Eighteen mutants of a minibinder against a KH type-2 domain

The target was a KH type-2 domain-containing protein from unclassified Candidatus Pelagibacter, or perhaps one domain of it. KH domains are best known for binding single-stranded nucleic acids. The binder was a 73-residue minibinder built from three helices. Both the structures and the effects of mutation described here were computed, the latter from scores of the modelled interface, and no experiment has tested them.

Target sequence: MSKSKFFAEITREAIFRFTNQEIPYQTNVITQKVIRTKSVKIYQNLVVKNKNQQRIIIGKSGKMLKLIGQYSRKQLEEILKSKVHLFLNVIVGN
Starting binder sequence: SEEEEEEEEEAERLLKEIKKLAREVIAKSGDPDLAEFVRAGVEQLANSRAEGSELLNQLYSMLDQLEDFLADQ

A model of the two together, with the target as the first chain:
């Protein structure tokens, strides 16, 4: 499994933790960029099935996505032994 | 309606603040890949067909992520 796919699976696990089972299975997590300097910067697109799923993943005032991102970032920091900046966009796809 | 006008006004304020913070993030990072990613995200929001509270939630999410990045610098 490539590093990009591995990082995406960590975020998928966070989505599974905070949403219901259908949303994680219908969400494709794509690692767009990984930049390693003093910290690790990871940019991921969360491609969801429709606007309703986008609304759920983002949550009121963006709070659901914040929880997802914080959990994923914490797991990634533990694995990589480095400070991680995780940036997430939620995109409606096919 | 009056509620829809308030939401549109708030969305305009948030988008302006997001654009301002995005420029700060890009300038402080000195990273062209981060700049491209952030600009693409902001452009998607500016061209979004989402309306009302759905748009506001997207704007709040972007704002929060930019603020968190700047706080970590």
């Amino acid at each position: 499994m490539s590093k990009s796919k591995f990082f995406a699976e960590i975020t998928r696990e966070a989505i599974f933790r905070f949403t219901n089972q259908e949303i994680p299975y219908q969400t494709n997590v794509i690692t767009q960029k990984v930049i390693r300097t003093k910290s690790v910067k990871i940019y991921q697109n969360l491609v969801v099935k429709n606007k309703n799923q986008q609304r759920i993943i983002i949550g009121k005032s963006g709070k659901m996505l914040k929880l997802i991102g914080q959990y994923s970032r914490k797991q990634l920091e533990e694995i990589l032994k480095s400070k991680v900046h995780l940036f997430l966009n939620v995109i409606v796809g096919n | 309606s009056e509620e829809e006008e308030e939401e549109e006004e708030e969305a305009e304020r948030l988008l302006k603040e997001i654009k301002k913070l995005a420029r700060e993030v890009i300038a402080k990072s000195g990273d062209p890949d981060l700049a491209e990613f952030v600009r693409a995200g902001v452009e998607q929001l500016a061209n979004s067909r989402a309306e009302g509270s759905e748009l506001l939630n997207q704007l709040y999410s972007m704002l929060d992520q930019l603020e968190d990045f700047l706080a970590d610098q």

The site on the target combined a strand surface, a loop and the helices beside it. The strands offered Lys33, Ile35, Lys41, Tyr43, His85 and Phe87; the loop ran from Gly59 to Gly62; and the helices contributed Arg55, Ile58, Lys66 and Arg73. It was thus rich in positive charge, with a greasy, partly aromatic patch on the strands. In the starting model, binder helix 2 lay over the strands, with Asp33 paired to target Lys33 and Phe37 against target Tyr43 and Phe87. Binder helix 3 ran past the loop, where Asn57 met target Ser61, and on to Asp72, which paired with target Lys83. This design was the first incumbent.

The first mutant was Arg49Met/Glu54His. Binder Arg49, in a loop, lay at the fringe of target Lys51, while Glu54, on helix 3, made only slight contact with target Lys51 and Arg55. Benchmarked against the incumbent, the mutant was predicted to rank lower for binding, and the incumbent stayed. The new side chains were not placed reliably, so their contacts cannot be read. One possible reason is the loss of Glu54's negative charge beside two positive target residues.

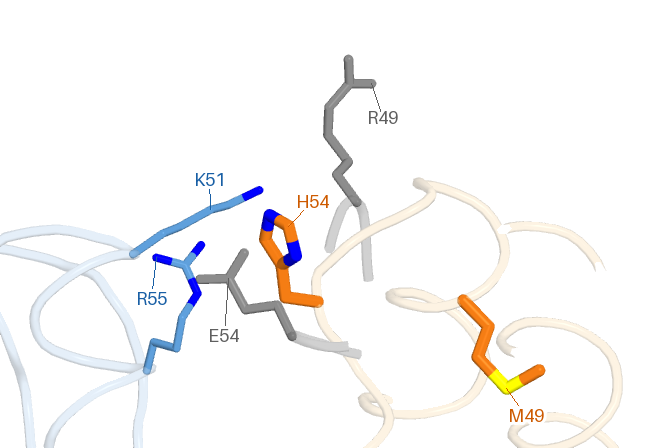
Arg49Met and Glu54His near target Lys51 and Arg55, with the old side chains in gray, the new ones in orange and the target's residues in blue. Each close-up shows one of several predicted models, with close polar atoms joined by dashes; a bond that most other predictions lack is treated as absent in the text.

Phe37Leu/Gln65Asn came next. Binder Phe37, on helix 2, packed against target Tyr43 and Phe87; Gln65, on helix 3, packed on Phe87 and hydrogen-bonded through its side chain to the backbone of target Leu88. The mutant was predicted to bind the target less avidly than the incumbent, which was retained. The model gave no dependable placement for either new residue. Both were smaller than their predecessors, and a poorer fill of the strand surface may explain the result.

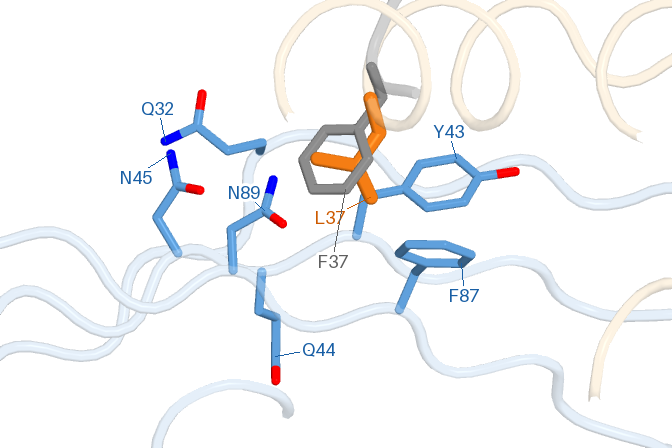
Phe37Leu, laid onto the earlier design's pose, near target Tyr43, Phe87 and Asn89.

Phe37Leu was then tried with Glu54Trp, which replaced the acid near target Lys51 and Arg55 with a large, uncharged aromatic. This mutant was expected to bind the target less tightly than the incumbent, and it was set aside. Again the changed residues could not be positioned with confidence. The loss of an aromatic ring at 37 and of a negative charge at 54 are both plausible causes, and the pair cannot be separated.

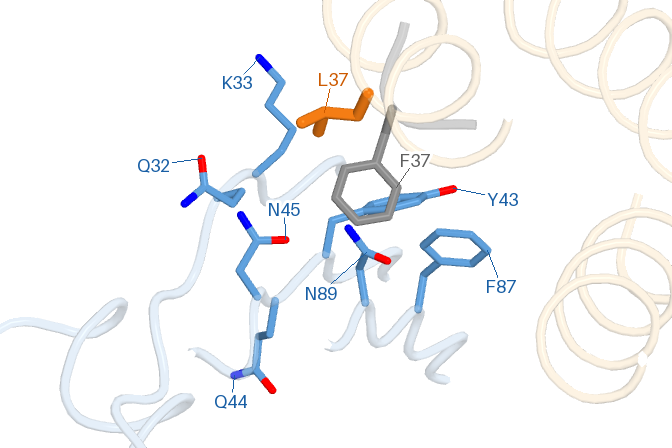
Phe37Leu near target Lys33, Tyr43, Phe87 and Asn89.

The Leu34Ile/Met62Phe mutant altered two greasy positions. Binder Leu34, on helix 2, packed on target Tyr43, and Met62, on helix 3, packed on target Phe87. By the prediction, the two mutations seemed not to matter for binding, and the incumbent was kept. The binder shifted in its pose: Ile34 now lay against target Lys41, Phe62 held no lasting contact, and binder Asp31 gained a salt bridge to Lys41. That new ion pair may have offset the lost packing.

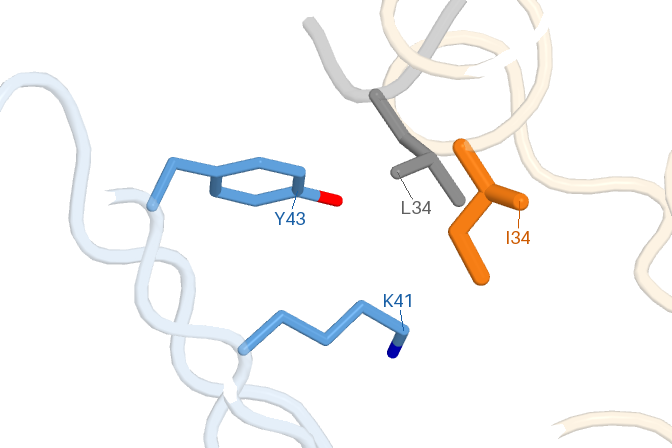
Leu34Ile near target Lys41 and Tyr43.

Glu54Asp/Asn57Asp changed two residues on helix 3. Glu54 still made only slight contact with target Lys51 and Arg55, whereas Asn57 packed on target Lys60 and hydrogen-bonded to the backbone of target Ser61. Set against the incumbent, this mutant was a stronger predicted binder, and it became the new incumbent. Asp54 now formed a salt bridge with Arg55, while Asp57 kept both of Asn57's contacts. Added negative charge near Arg55 and Lys60 is a likely reason, although the pose also shifted and neither mutation was tested alone.

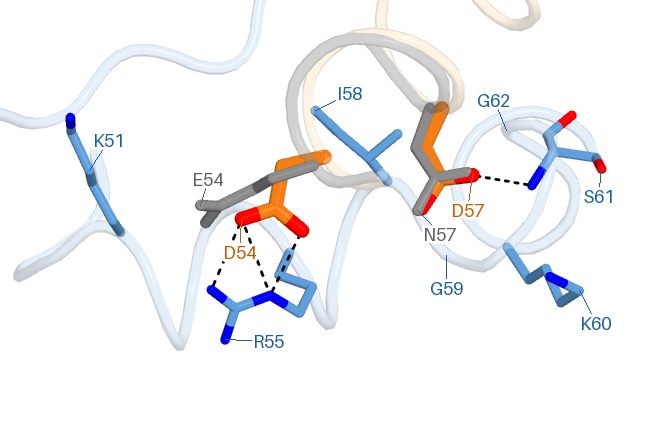
Glu54Asp and Asn57Asp near target Arg55, Lys60 and Ser61.

Asp33Leu/Asp57Glu followed. Binder Asp33, on helix 2, packed on target Lys33 and Ile35 and formed a salt bridge with Lys33; Asp57 held the loop at Lys60 and Ser61. The predicted outcome, with the incumbent as the point of comparison, was a loss, and a large one, so the incumbent stood. Neither new side chain had a trustworthy position. Leu33 could not have paired with Lys33, which may account for much of the loss, but the longer acid at 57 may also have contributed.

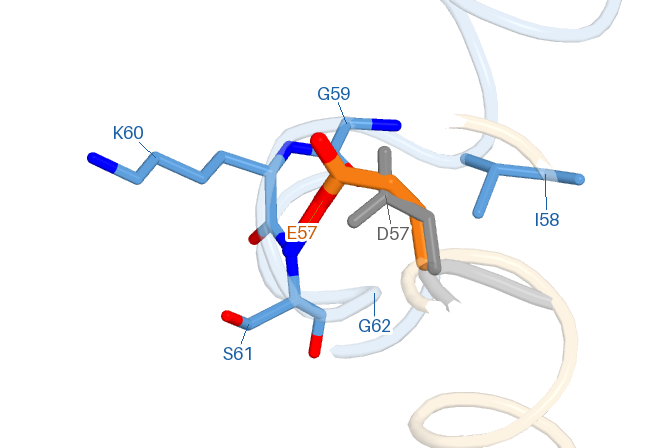
Asp57Glu near target Lys60, Ser61 and Gly62.

In Phe37Ser/Gln58Tyr, a small polar residue replaced binder Phe37, which by then touched target Tyr43, Phe87 and Asn89. On helix 3, Tyr replaced Gln58, which packed on target Ile58. Benchmarked against the incumbent, the mutant was predicted to rank equally for binding, and it was not carried forward. Ser37 kept only Phe87, but Tyr58 stayed on Ile58 and added a hydrogen bond to Asn89, and the backbone of binder Ser48 gained one to target Lys51. These new contacts may have made up for the lost ring.

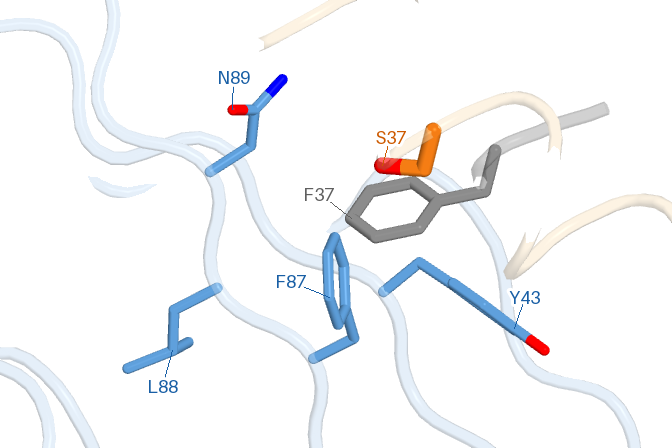
Phe37Ser near target Tyr43, Phe87 and Asn89.

Phe37Trp was tested alone, putting a larger aromatic where Phe37 met target Tyr43, Phe87 and Asn89. The mutant was predicted to bind the target far more avidly than the incumbent, and it took over that role. Trp37 packed on Tyr43 and Phe87. The contacts do not fully explain so large a gain, since the packing of Asp54 on Arg55 and of Gln58 on Ile58 disappeared. The broader aromatic surface against two aromatic target residues is the likeliest reason.

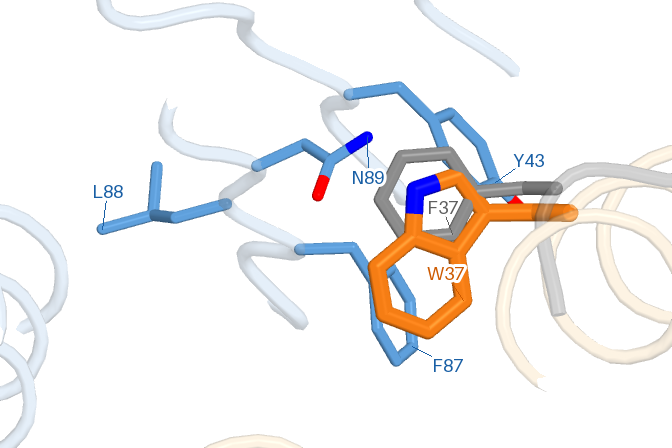
Phe37Trp near target Tyr43, Phe87 and Asn89.

The Asp54Glu/Tyr60Ala mutant altered two helix 3 residues: Asp54, in a salt bridge with target Arg55, and Tyr60, which packed on target Ser61. It was expected to bind the target less tightly than the incumbent, which was kept. Yet Glu54 retained the salt bridge, Ala60 still touched Ser61, and new packing appeared from binder Asp33 to Tyr43 and from Gln58 to Ile58. The contacts therefore do not explain the loss, though Ala offers less surface than Tyr.

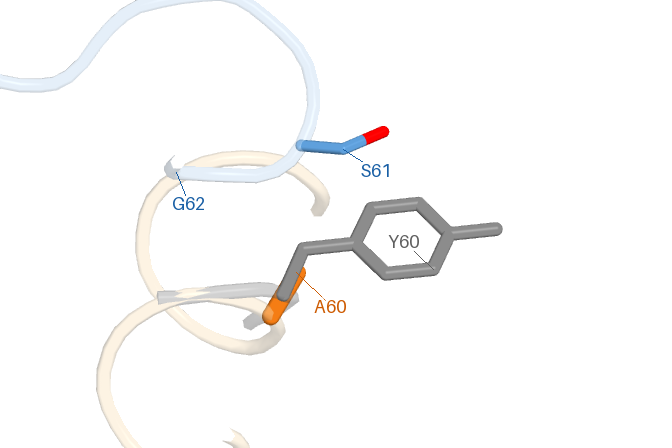
Tyr60Ala near target Ser61 and Gly62.

Gln44Tyr/Asp57Gln paired a marginal position with a central one. Binder Gln44, on helix 2, was only just within reach of target Asn89; Asp57 packed on target Lys60 and hydrogen-bonded to the backbone of Ser61. By the prediction, the two mutations together seemed to hurt binding badly, and the incumbent was retained. Tyr44 found no stable partner, and Gln57 gave up both loop contacts for faint ones with Arg55, Ile58, Gly59 and Gly62. Replacing the short acid with a longer, neutral side chain probably mattered, but Tyr44 may have contributed.

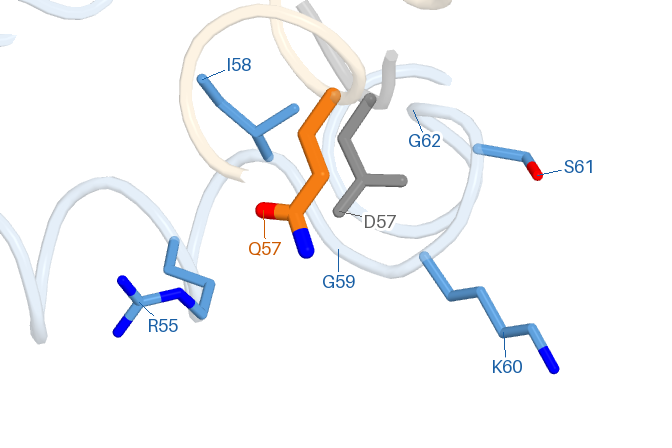
Asp57Gln near target Arg55, Lys60 and Ser61.

Gln65Asp/Asp72Arg changed the far part of helix 3. The side chain of Gln65 hydrogen-bonded to the backbone of target Leu88, and Asp72 packed on target His85, close to Lys83. Set against the incumbent, this was a much weaker predicted binder, and it was dropped. The modelled positions of both new residues were too uncertain to interpret. Putting a positive Arg near Lys83 would be expected to cause repulsion, though the change at 65 could be equally to blame.

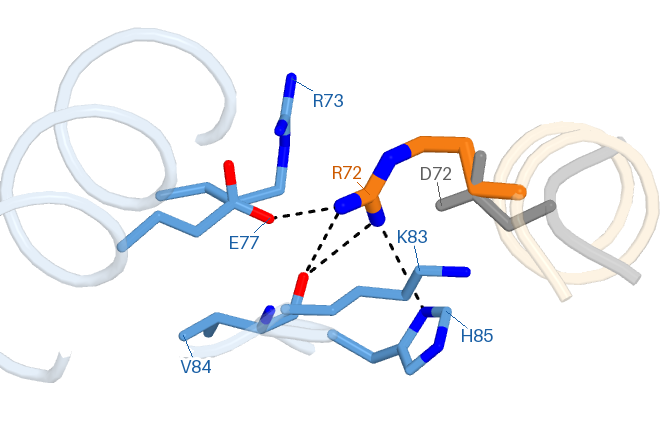
Asp72Arg near target Arg73, Glu77, Lys83 and His85.

Position 65 changed again in Gln58Ile/Gln65Arg. Gln58 made light contact with target Gln54 and Ile58, and Gln65 still held the backbone of target Leu88. The predicted outcome, compared with the incumbent, was a heavy loss, and the incumbent remained. No reliable contacts could be assigned to Ile58 or Arg65. A long, positive side chain near target Lys66 is a plausible culprit, but the two mutations were not separated.

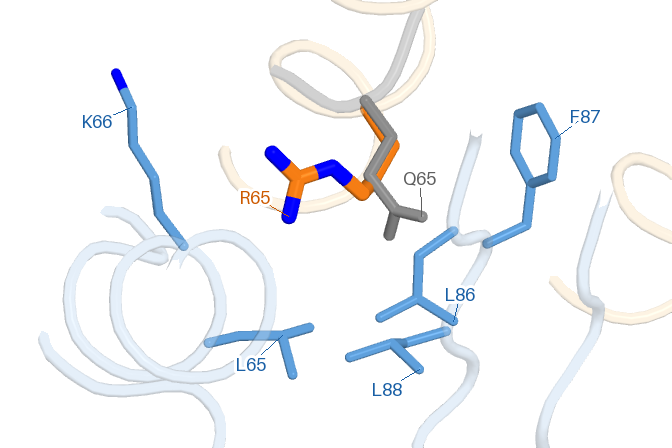
Gln65Arg near target Lys66, Phe87 and Leu88.

Gly41Gln/Asp64Asn came next. Binder Gly41, on helix 2, had no lasting contact with the target, while Asp64, on helix 3, packed on target Lys66 and formed a salt bridge with it. Benchmarked against the incumbent, the mutant was predicted to rank higher for binding, and it became the incumbent. Gln41 came just within reach of Asn89. Asn64 gave up the salt bridge but still packed on Lys66, and its side chain hydrogen-bonded to the backbone of Ser61. That new bond may have helped, but the gain belongs to the pair.

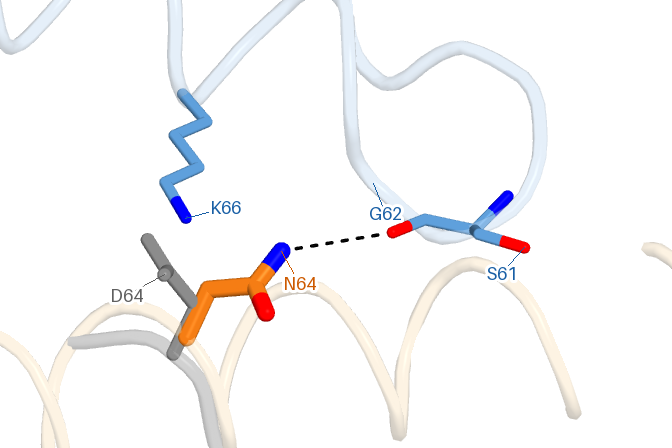
Asp64Asn near target Ser61, Gly62 and Lys66.

Glu12Ala lay on helix 1, where Glu12 had no stable contact with the target. The mutant was predicted to bind the target about as well as the incumbent, which was kept. Ala12 made no lasting contact either, and a residue so far from the interface would be expected to have little direct influence.

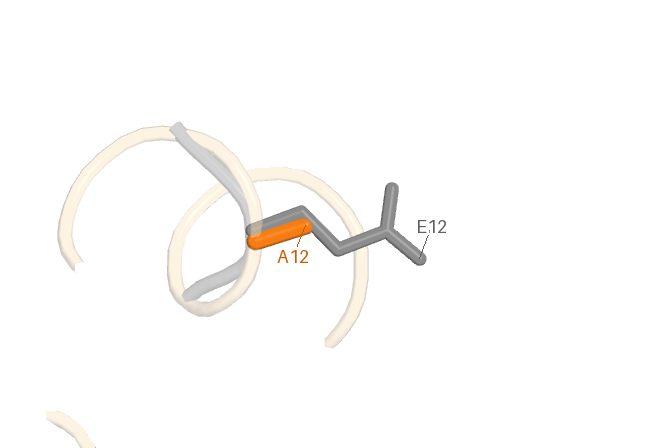
Glu12Ala, with no target residue close enough to be drawn.

Trp37Leu, made alone, removed the aromatic that packed on target Tyr43 and Phe87. The mutant was expected to bind the target far less tightly than the incumbent, and it was rejected. Leu37 rested on Lys33 and Tyr43 but lost Phe87. Gln41 gained a hydrogen bond to Tyr43, while Asp31 lost its salt bridge to Lys41 and the backbone of Leu34 lost its hydrogen bond to Tyr43. The smaller, non-aromatic side chain probably could not cover the strand surface as Trp had.

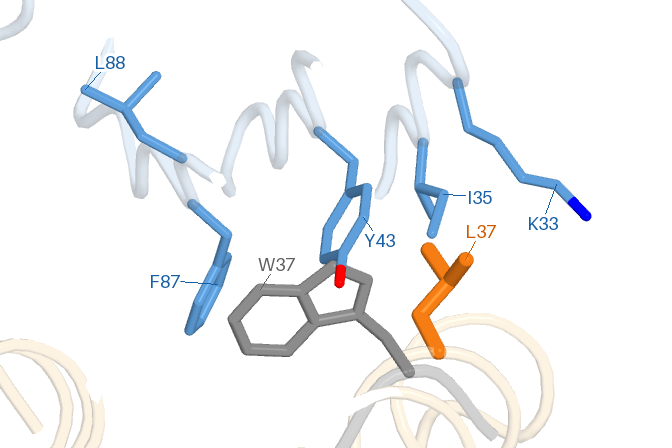
Trp37Leu near target Lys33, Tyr43 and Phe87.

Asp68Glu lengthened an acid on helix 3 that made only glancing contact with target Lys66 and Gln70. By the prediction, the mutation seemed not to matter for binding, and the incumbent stayed. Glu68 formed a salt bridge with target Arg73, but Asn64 no longer packed on Lys66. The gain and the loss may have cancelled.

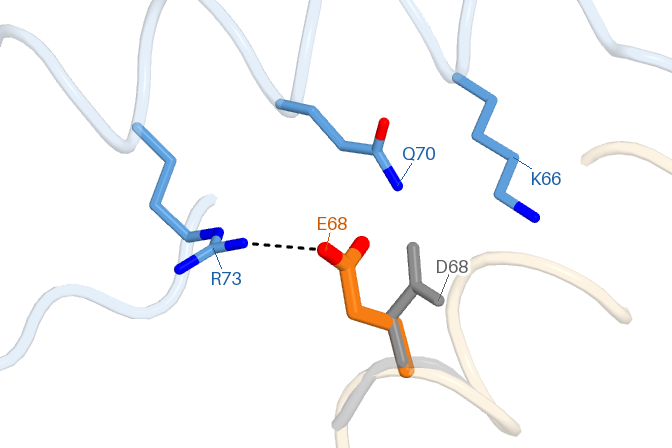
Asp68Glu near target Lys66, Gln70 and Arg73.

Asp54Glu/Tyr60Ala was then repeated in the newer background, where Asp54 again paired with target Arg55 and Tyr60 packed on target Ser61. Set against the incumbent, it was an equivalent predicted binder, and it was not adopted. Glu54 packed on Arg55 without the salt bridge, and Ala60 still touched Ser61. The same pair had looked worse in the earlier background, and the contacts do not show why.

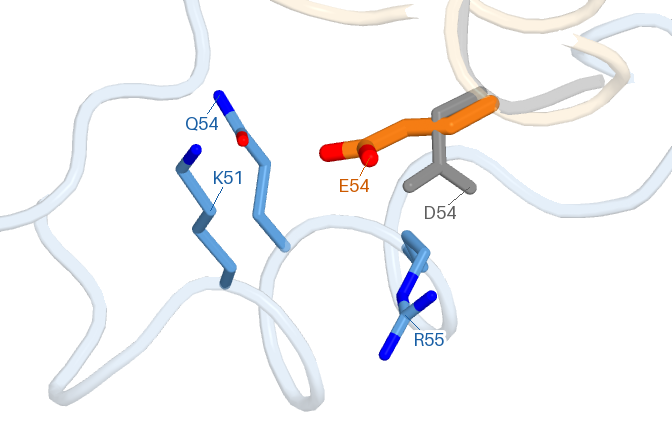
Asp54Glu near target Lys51, Gln54 and Arg55.

Trp37Leu/Gln41Asn again removed the ring from target Tyr43 and Phe87, and shortened Gln41, which lay at the edge of target Asn89. The predicted outcome, with the incumbent as the point of comparison, was a large loss, and the incumbent was kept. Leu37 packed on Tyr43 alone, Asn41 stayed at the edge of Asn89, and the hydrogen bond from the backbone of Leu34 to Tyr43 vanished. As Trp37Leu alone had also fared badly, the missing aromatic is the likely main cause.

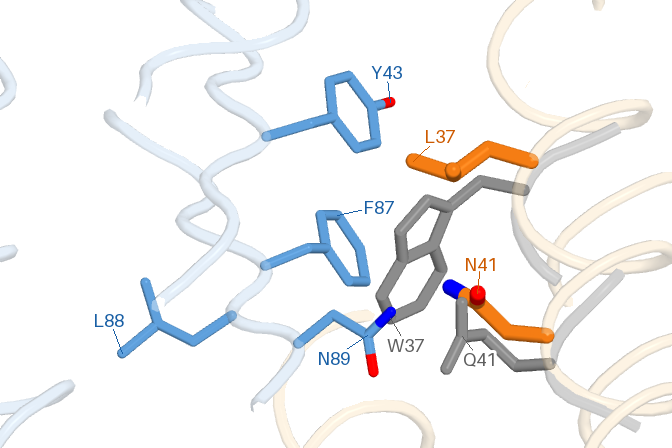
Trp37Leu and Gln41Asn near target Tyr43, Phe87 and Asn89.

The best design overall was therefore the Gly41Gln/Asp64Asn mutant, which also carried Phe37Trp, Glu54Asp and Asn57Asp. It was predicted to bind far better than the starting design, through an interface modelled with confidence.

Final binder sequence: SEEEEEEEEEAERLLKEIKKLAREVIAKSGDPDLAEWVRAQVEQLANSRAEGSDLLDQLYSMLNQLEDFLADQ

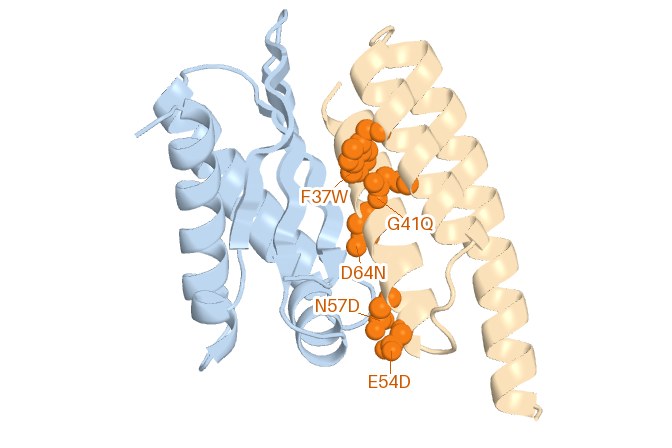
The whole final complex, with the target in pale blue, the binder in pale orange and the side chains that differ from the start as orange spheres.

What this target wants from a binder, as far as the predictions go, is a broad aromatic on its strands and well-placed acids around them. Position 37 gave the clearest lesson, because Phe37Trp and Trp37Leu were each tested alone: the predictions favor Trp against target Tyr43 and Phe87, and disfavor Leu. Ser37 held level with Phe37 only in the company of Tyr58, so it is weak evidence for a small residue there.

At the loop, the predictions favor a short side chain at 57 that can reach the backbone of Ser61. Asp did well beside Lys60, while Glu and Gln appeared only in mutants that fared much worse, each with a second mutation. At 54, an acid facing Arg55 looks preferable to His or Trp, and the choice between Asp and Glu remains open. At 64, Asn is a reasonable choice, though its benefit was never separated from that of Gln41.

Gln65 is best left alone: Asn, Asp and Arg all appeared in losing mutants, though never by themselves. Asp33 and Asp72, facing Lys33 and Lys83, are also worth keeping, since the mutants that replaced them with Leu and Arg were predicted to be much weaker, again with a partner mutation. The broader caution is to avoid adding positive charge to a site already crowded with Lys and Arg, and to avoid giving up aromatic surface over the strands. Changes away from the interface, such as Glu12Ala, are expected to matter little.